Biochemist: The target is bacterial small ribosomal subunit protein uS11: MAKKRKKKLSSPEGISHIHASANNTIVTLTNTGGDAITWSSSGSIGYKGSKKSTPYAAGIAAETAAKVAIDLGLKKVIVKVNGTGSGKDTAIRSLHAAGLEISEIHDVTPIPHNGCRPPKKPR

The starting minibinder is: SPELMILEKKFEIFLEGGAKEQYLMLKEIQQSPEFLRMKAMPDKSEYEQDMIDFIQLTYQIHKENQ

Folding the sequences together gives this model.
């Protein structure tokens, strides 16, 4: 029995937010209403330094968060991926391997913009 | 660290709240002395840094859902 984690899910559907930076992968699982259900990260599971940024650490973080959420009733997610870190693909695969159905995958990485309109250039 | 212990206790309550409550708590946490002190520390642990990142990223998720 998880300590003080008796959050009720009104629906088996949710959103998986994966933030994959060069140094870290943070996985946050929410319901469709935006309530954060659980989270995990490469550092929270004990990885440090260069090992924290590996795809393997990202996979373990995603699996850890997914297992908690599945115990609470989550079954199906839309994945929103932010960042260019190497762990994003492994995190997505680990969510599926833990038992979550993935219905959609969206890359929501912000595109950098100058504060002023840049000069137009052909690529 | 004592800042981390205070934040962890707040997160047990945080995860039990709905999206509106979570949004308000994240706003409050980011202005709290324990968060500001931990953010300013030069020798944060990996977990402490990840907690800061999680708070900031999750606040942005909730803000965009408004």
């Amino acid at each position: 029995m998880a300590k003080k984690r008796k959050k009720k899910l009104s629906s088996p559907e949710g959103i998986s937010h994966i933030h994959a930076s060069a140094n870290n992968t943070i996985v946050t699982l929410t319901n469709t209403g935006g309530d954060a259900i659980t989270w995990s990260s490469s550092g929270s599971i004990g990885y440090k330094g260069s090992k924290k940024s590996t795809p393997y650490a990202a996979g373990i973080a995603a699996e850890t968060a997914a297992k908690v959420a599945i115990d609470l009733g989550l079954k199906k997610v839309i994945v929103k991926v932010n960042g260019t870190g190497s762990g994003k693909d492994t995190a997505i695969r680990s969510l599926h391997a833990a038992g979550l159905e993935i219905s959609e995958i969206h890359d929501v990485t912000p595109i950098p913009h100058n504060g002023c309109r840049p000069p137009k250039k052909p690529r | 660290s004592p800042e981390l212990m205070i934040l962890e206790k707040k997160f047990e309550i945080f995860l039990e709240g709905g999206a509106k409550e979570q949004y308000l708590m994240l706003k409050e946490i980011q202005q709290s002395p324990e968060f500001l002190r931990m953010k300013a520390m030069p020798d944060k642990s990996e977990y402490e840094q990840d907690m800061i990142d999680f708070i900031q990223l999750t606040y942005q998720i909730h803000k965009e859902n408004q």

All structures and binding effects here are computed predictions, not experimental findings.

The first round is Y to E at position 47, where the binder's tyrosine rests against target W39 and S44. Good or bad for binding?

Structural biologist: Neither, by prediction. Glutamate makes no lasting target contact, which suggests the tyrosine's packing is dispensable here. The starting design remains our reference, the best so far.

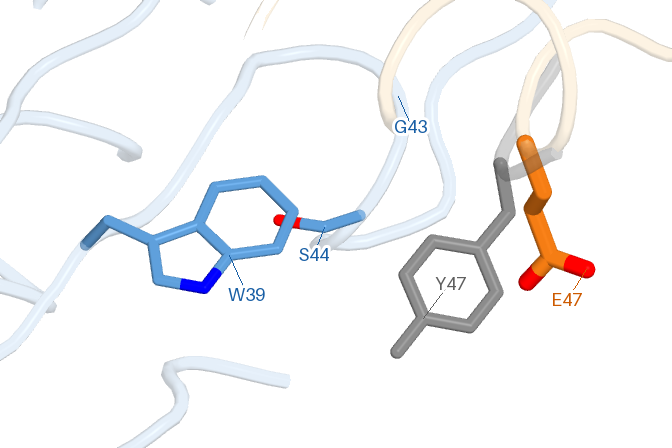
Y to E at position 47, with the old side chain gray, the new orange, and target W39, G43 and S44 blue. Each close-up shows one of several predicted models, with close polar atoms joined by dashes; some don't hold up in repeat predictions, and the text doesn't count them.

Biochemist: Binder L15 touches target A36, with a backbone hydrogen bond to K7. Is L to F at position 15 affinity-enhancing, affinity-reducing or affinity-neutral?

Structural biologist: Affinity-enhancing, as modelled, and it becomes the reference. The K7 bond goes, but phenylalanine lies across target A36, I37, T38 and W39, probably burying more surface with its broad ring.

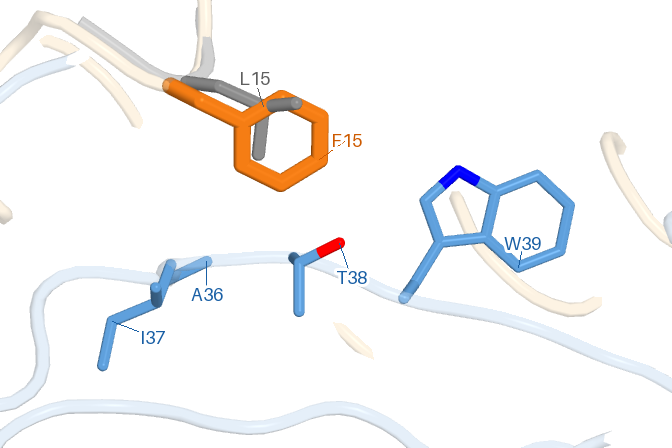
L to F at position 15, beside target A36 through W39.

Biochemist: Binder D53 contacts target I26, and binder N65 grazes G34. Do D to Q at position 53 and N to L at position 65 improve binding?

Structural biologist: No, the pair is predicted to be roughly neutral and is dropped. Glutamine keeps I26 and hydrogen-bonds to target N24, while leucine settles against G34, without evident benefit.

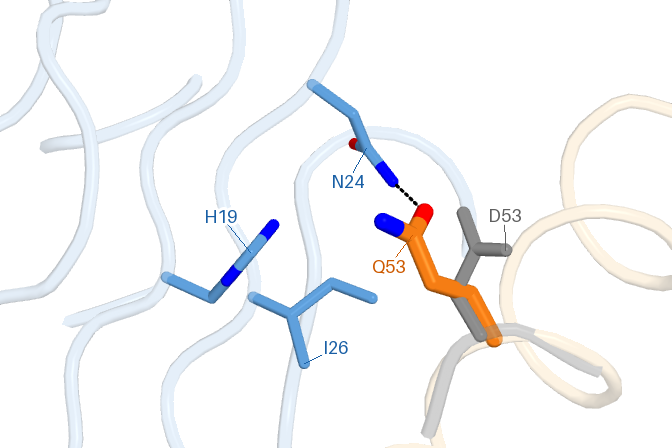
D to Q at position 53, with target H19, N24 and I26.

Biochemist: Binder E16 brushes target K4, R5 and K7. True or false: E to W at position 16 weakens binding.

Structural biologist: False; computed binding barely shifts, so the reference stands. Tryptophan leans on target K6 and K7, but this lysine-rich end may be too flexible to reward packing.

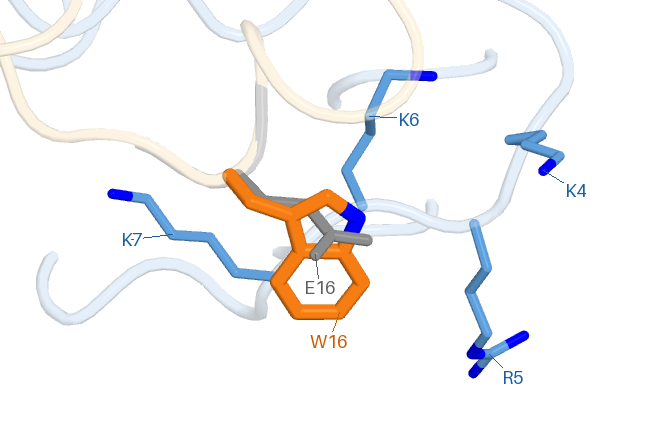
E to W at position 16, near target K4 through K7.

Biochemist: G18, in a binder loop, scarcely reaches target D35. Is G to K at position 18 good or bad for binding?

Structural biologist: Good, the prediction says, and it carries forward. Lysine forms a salt bridge with D35, and binder A19 gains packing against target G34. Pairing opposite charges is the likely benefit.

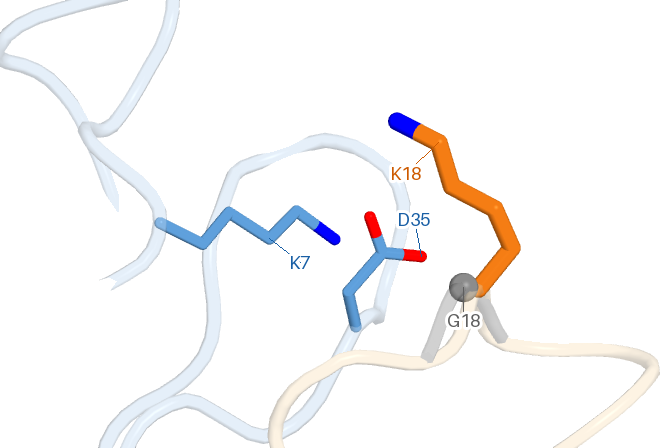
G to K at position 18, with target K7 and D35.

Biochemist: Binder D50, in the fourth helix, hydrogen-bonds to target N24, S41 and the G43 backbone, touches W39 and forms a salt bridge with K52. How would you categorise D to Y at position 50?

Structural biologist: Strongly affinity-reducing in the model, so aspartate stays. No reliable bound arrangement emerges. A bulky, uncharged ring probably cannot fit this polar network.

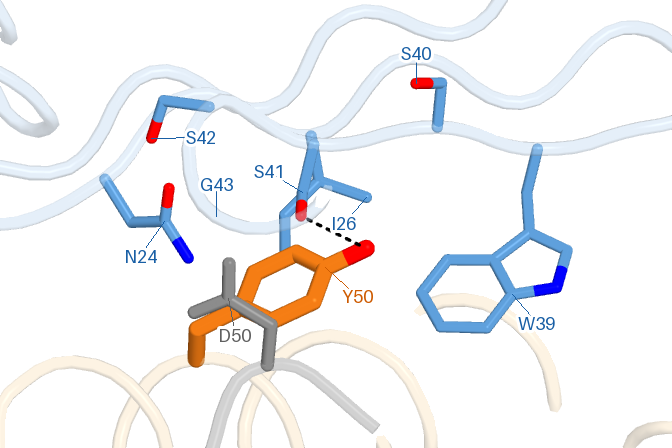
D to Y at position 50, with target N24, W39, S41 and G43.

Biochemist: Binder F15 spans target A36 through W39. Does F to A at position 15 improve binding?

Structural biologist: No, predicted binding is far worse, and phenylalanine is kept. Alanine only skims target K4, R5 and A36, and binder D50 and F54 lose packing on W39 and T28, respectively. A methyl group seems too small for this patch.

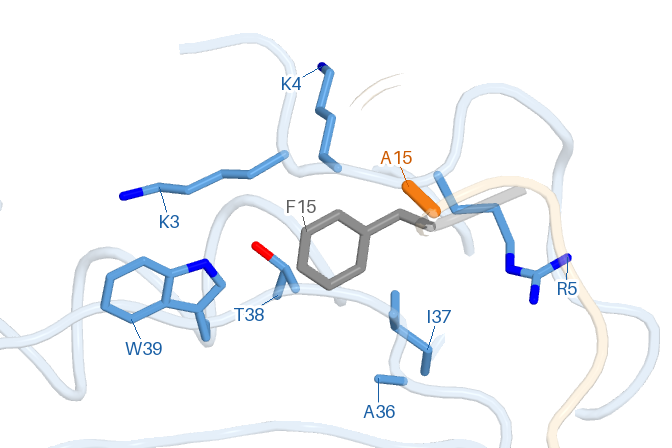
F to A at position 15, with target K4, R5 and A36 through W39.

Biochemist: Binder E46 lies against target K48, hydrogen-bonds to the G49 backbone and pairs its charge with K52. True or false: E to D at position 46 weakens binding.

Structural biologist: False; modelled binding hardly moves, and the reference holds. The shorter acid preserves those contacts, presumably why it is tolerated, and adds a backbone hydrogen bond to K52.

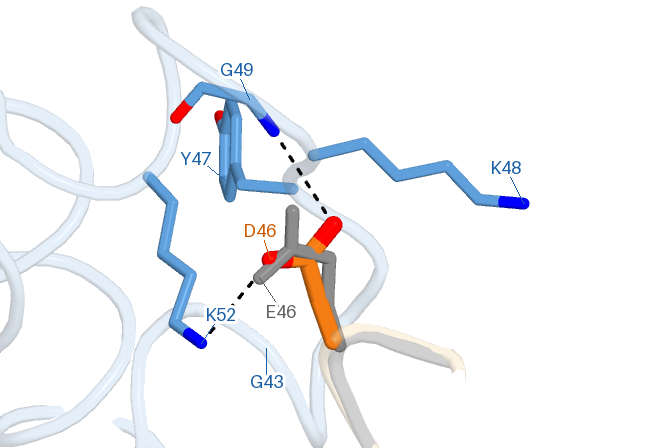
E to D at position 46, beside target K48, G49 and K52.

Biochemist: Now take E to R at position 16, which grazes target K7, with E to A at position 46, which engages target K48, G49 and K52. Good or bad?

Structural biologist: Good for predicted binding, and both enter the reference. Arginine finds no stable partner. Alanine loses the salt bridge and G49 bond but still touches K48 and K52, its backbone hydrogen-bonding to the latter. Binder D50 trades packing on target W39 for N24 and K52, and binder D53 bonds to N24. The helix may seat better, though neither substitution can be credited alone.

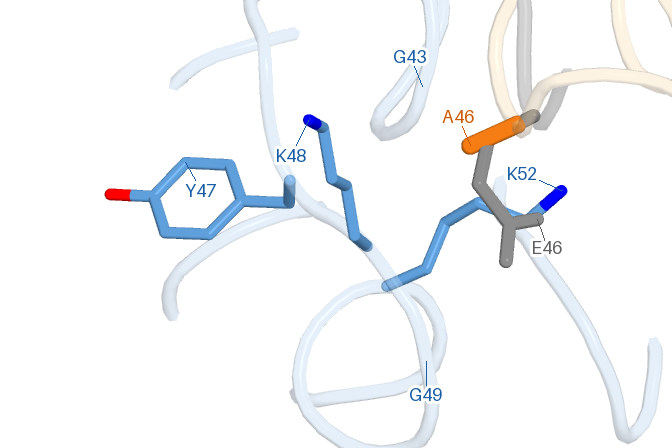
E to A at position 46, beside target K48, G49 and K52.

Biochemist: Binder R16 has no persistent contact, while binder M51 rests on target W39. Categorise R to D at position 16 with M to L at position 51.

Structural biologist: Affinity-reducing, as computed, so neither is kept. Aspartate brushes target K6, and leucine retains W39. Binder F14, F54 and H62 lose contacts with target A36, I26 and G34, respectively, which may explain the decline. Either substitution could be responsible.

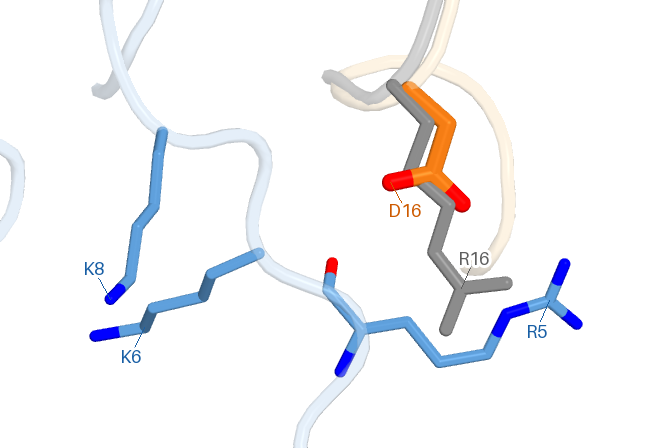
R to D at position 16, near target R5, K6 and K8.

Biochemist: Binder D50 holds target N24, S41, G43 and K52. Does D to S at position 50 improve binding?

Structural biologist: No, it is expected to make binding much worse, and is discarded. Serine hydrogen-bonds to N24 and S41 and touches target W39, but loses the G43 bond and K52 salt bridge. Binder A46 and D53 also lose contacts. Polarity alone appears insufficient.

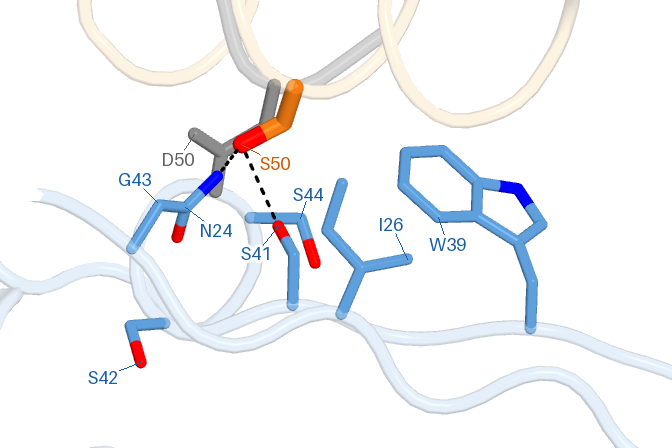
D to S at position 50, with target N24, W39, S41 and G43.

Biochemist: True or false: binding weakens if D to S at position 50, in that same network, comes with N to I at position 65, which just reaches target G34.

Structural biologist: True, predicted binding becomes far weaker, leaving the reference unchanged. Isoleucine packs against G34, while serine again lacks the G43 and K52 interactions. Given its effect alone, serine is the likely cause.

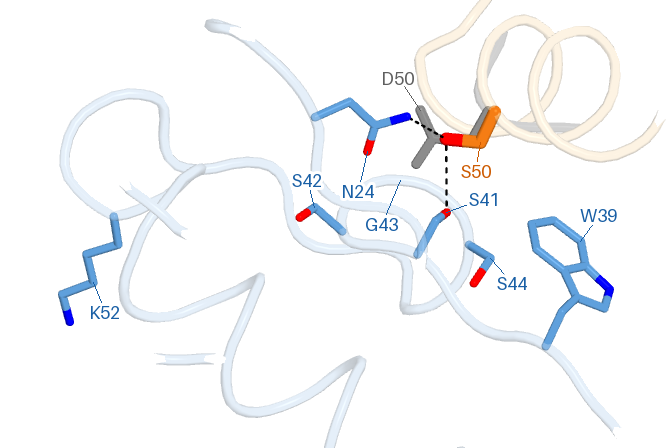
D to S at position 50, with target N24, S41, G43 and K52.

Biochemist: Consider F to L at position 15, over target A36 through W39, plus D to N at position 50, among target N24, S41, G43 and K52. Good or bad?

Structural biologist: Very bad in the model, and neither is adopted. The binder cannot be placed with confidence. Losing the ring and losing the charge could both matter, but their shares are unresolved.

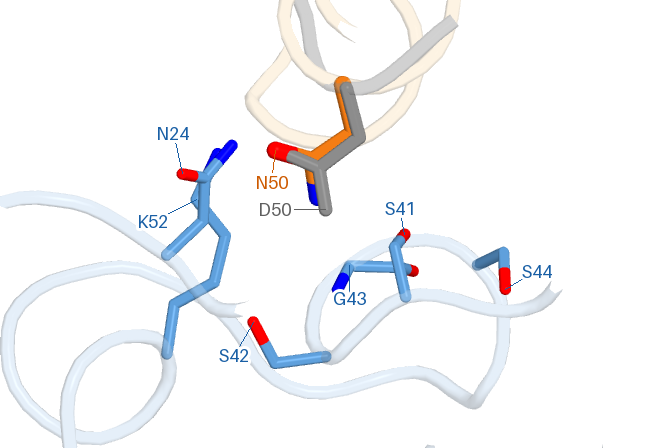
D to N at position 50, overlaid on the reference pose, with target N24, S41, G43 and K52.

Biochemist: Binder L57 sits against target H19. Which category fits L to V at position 57?

Structural biologist: Affinity-neutral, by prediction, so leucine remains. Valine still reaches H19, suggesting a smaller hydrophobic group suffices.

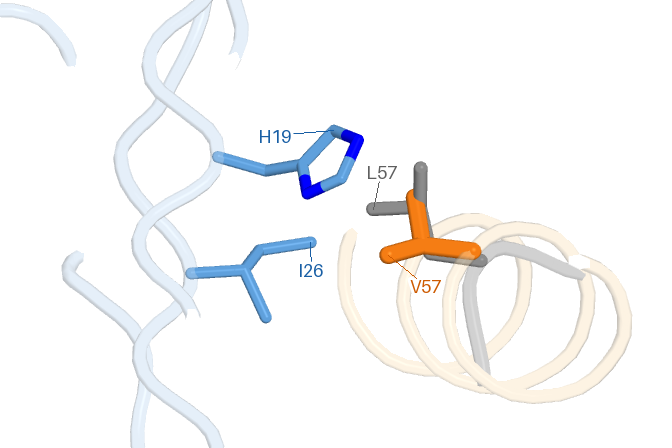
L to V at position 57, beside target H19 and I26.

Biochemist: Binder K18 forms a salt bridge with target D35. Does K to I at position 18 improve binding?

Structural biologist: No, computed binding falls sharply, and lysine stays. Isoleucine holds no steady contact. The lost charge pair probably contributes, though it may not explain so large a drop.

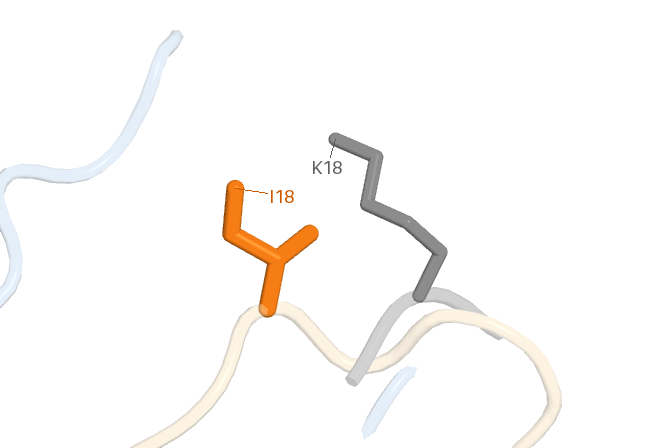
K to I at position 18, with the old binder overlaid on the new pose and no target residue close enough to draw.

Biochemist: True or false: D to W at position 50, replacing the partner of target N24, S41, G43 and K52, weakens binding.

Structural biologist: True, modelled binding is far weaker, so the reference stands. There is no trustworthy pose. Like tyrosine, tryptophan removes the charge and probably crowds the site.

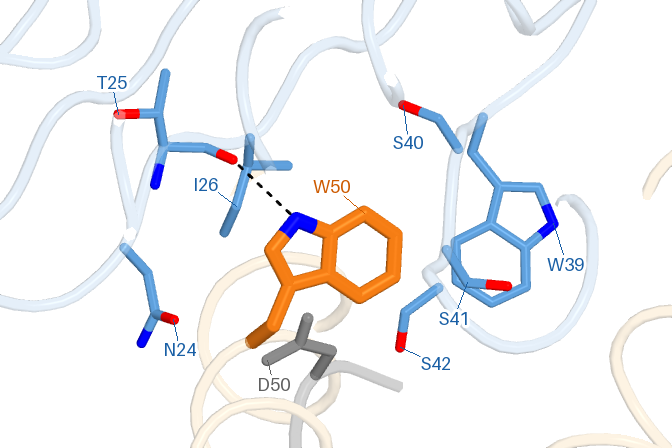
D to W at position 50, with target N24, I26, W39 and S41.

Biochemist: Which design is best overall?

Structural biologist: The one carrying F15, R16, K18 and A46, predicted to bind far better than the start: SPELMILEKKFEIFFRGKAKEQYLMLKEIQQSPEFLRMKAMPDKSAYEQDMIDFIQLTYQIHKENQ

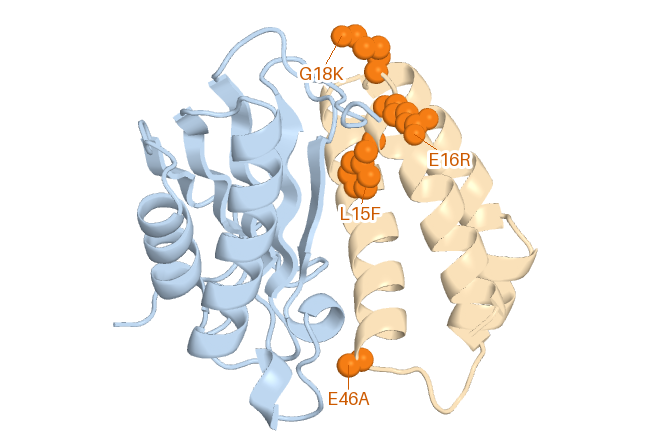
The final complex, with the target pale blue, the binder pale orange and side chains differing from the start as orange spheres.

Biochemist: What does this target want from a binder?

Structural biologist: The predictions favor aspartate at position 50 for target N24, S41, G43 and K52; phenylalanine at 15 to cover A36 through W39; and lysine at 18 opposite D35. Around these, binder M51, F54, L57 and I61 lay hydrophobic side chains on the target's strands, while A19, Q22 and H62 hydrogen-bond to its G34 to A36 loop.

Arginine at 16 and alanine at 46 are favored as a pair, and positions 47 and 57 tolerate the substitutions tried. For predicted affinity, avoid shrinking position 15, putting a hydrophobic residue such as isoleucine at 18, or replacing the aspartate at 50 with an uncharged side chain, small or large.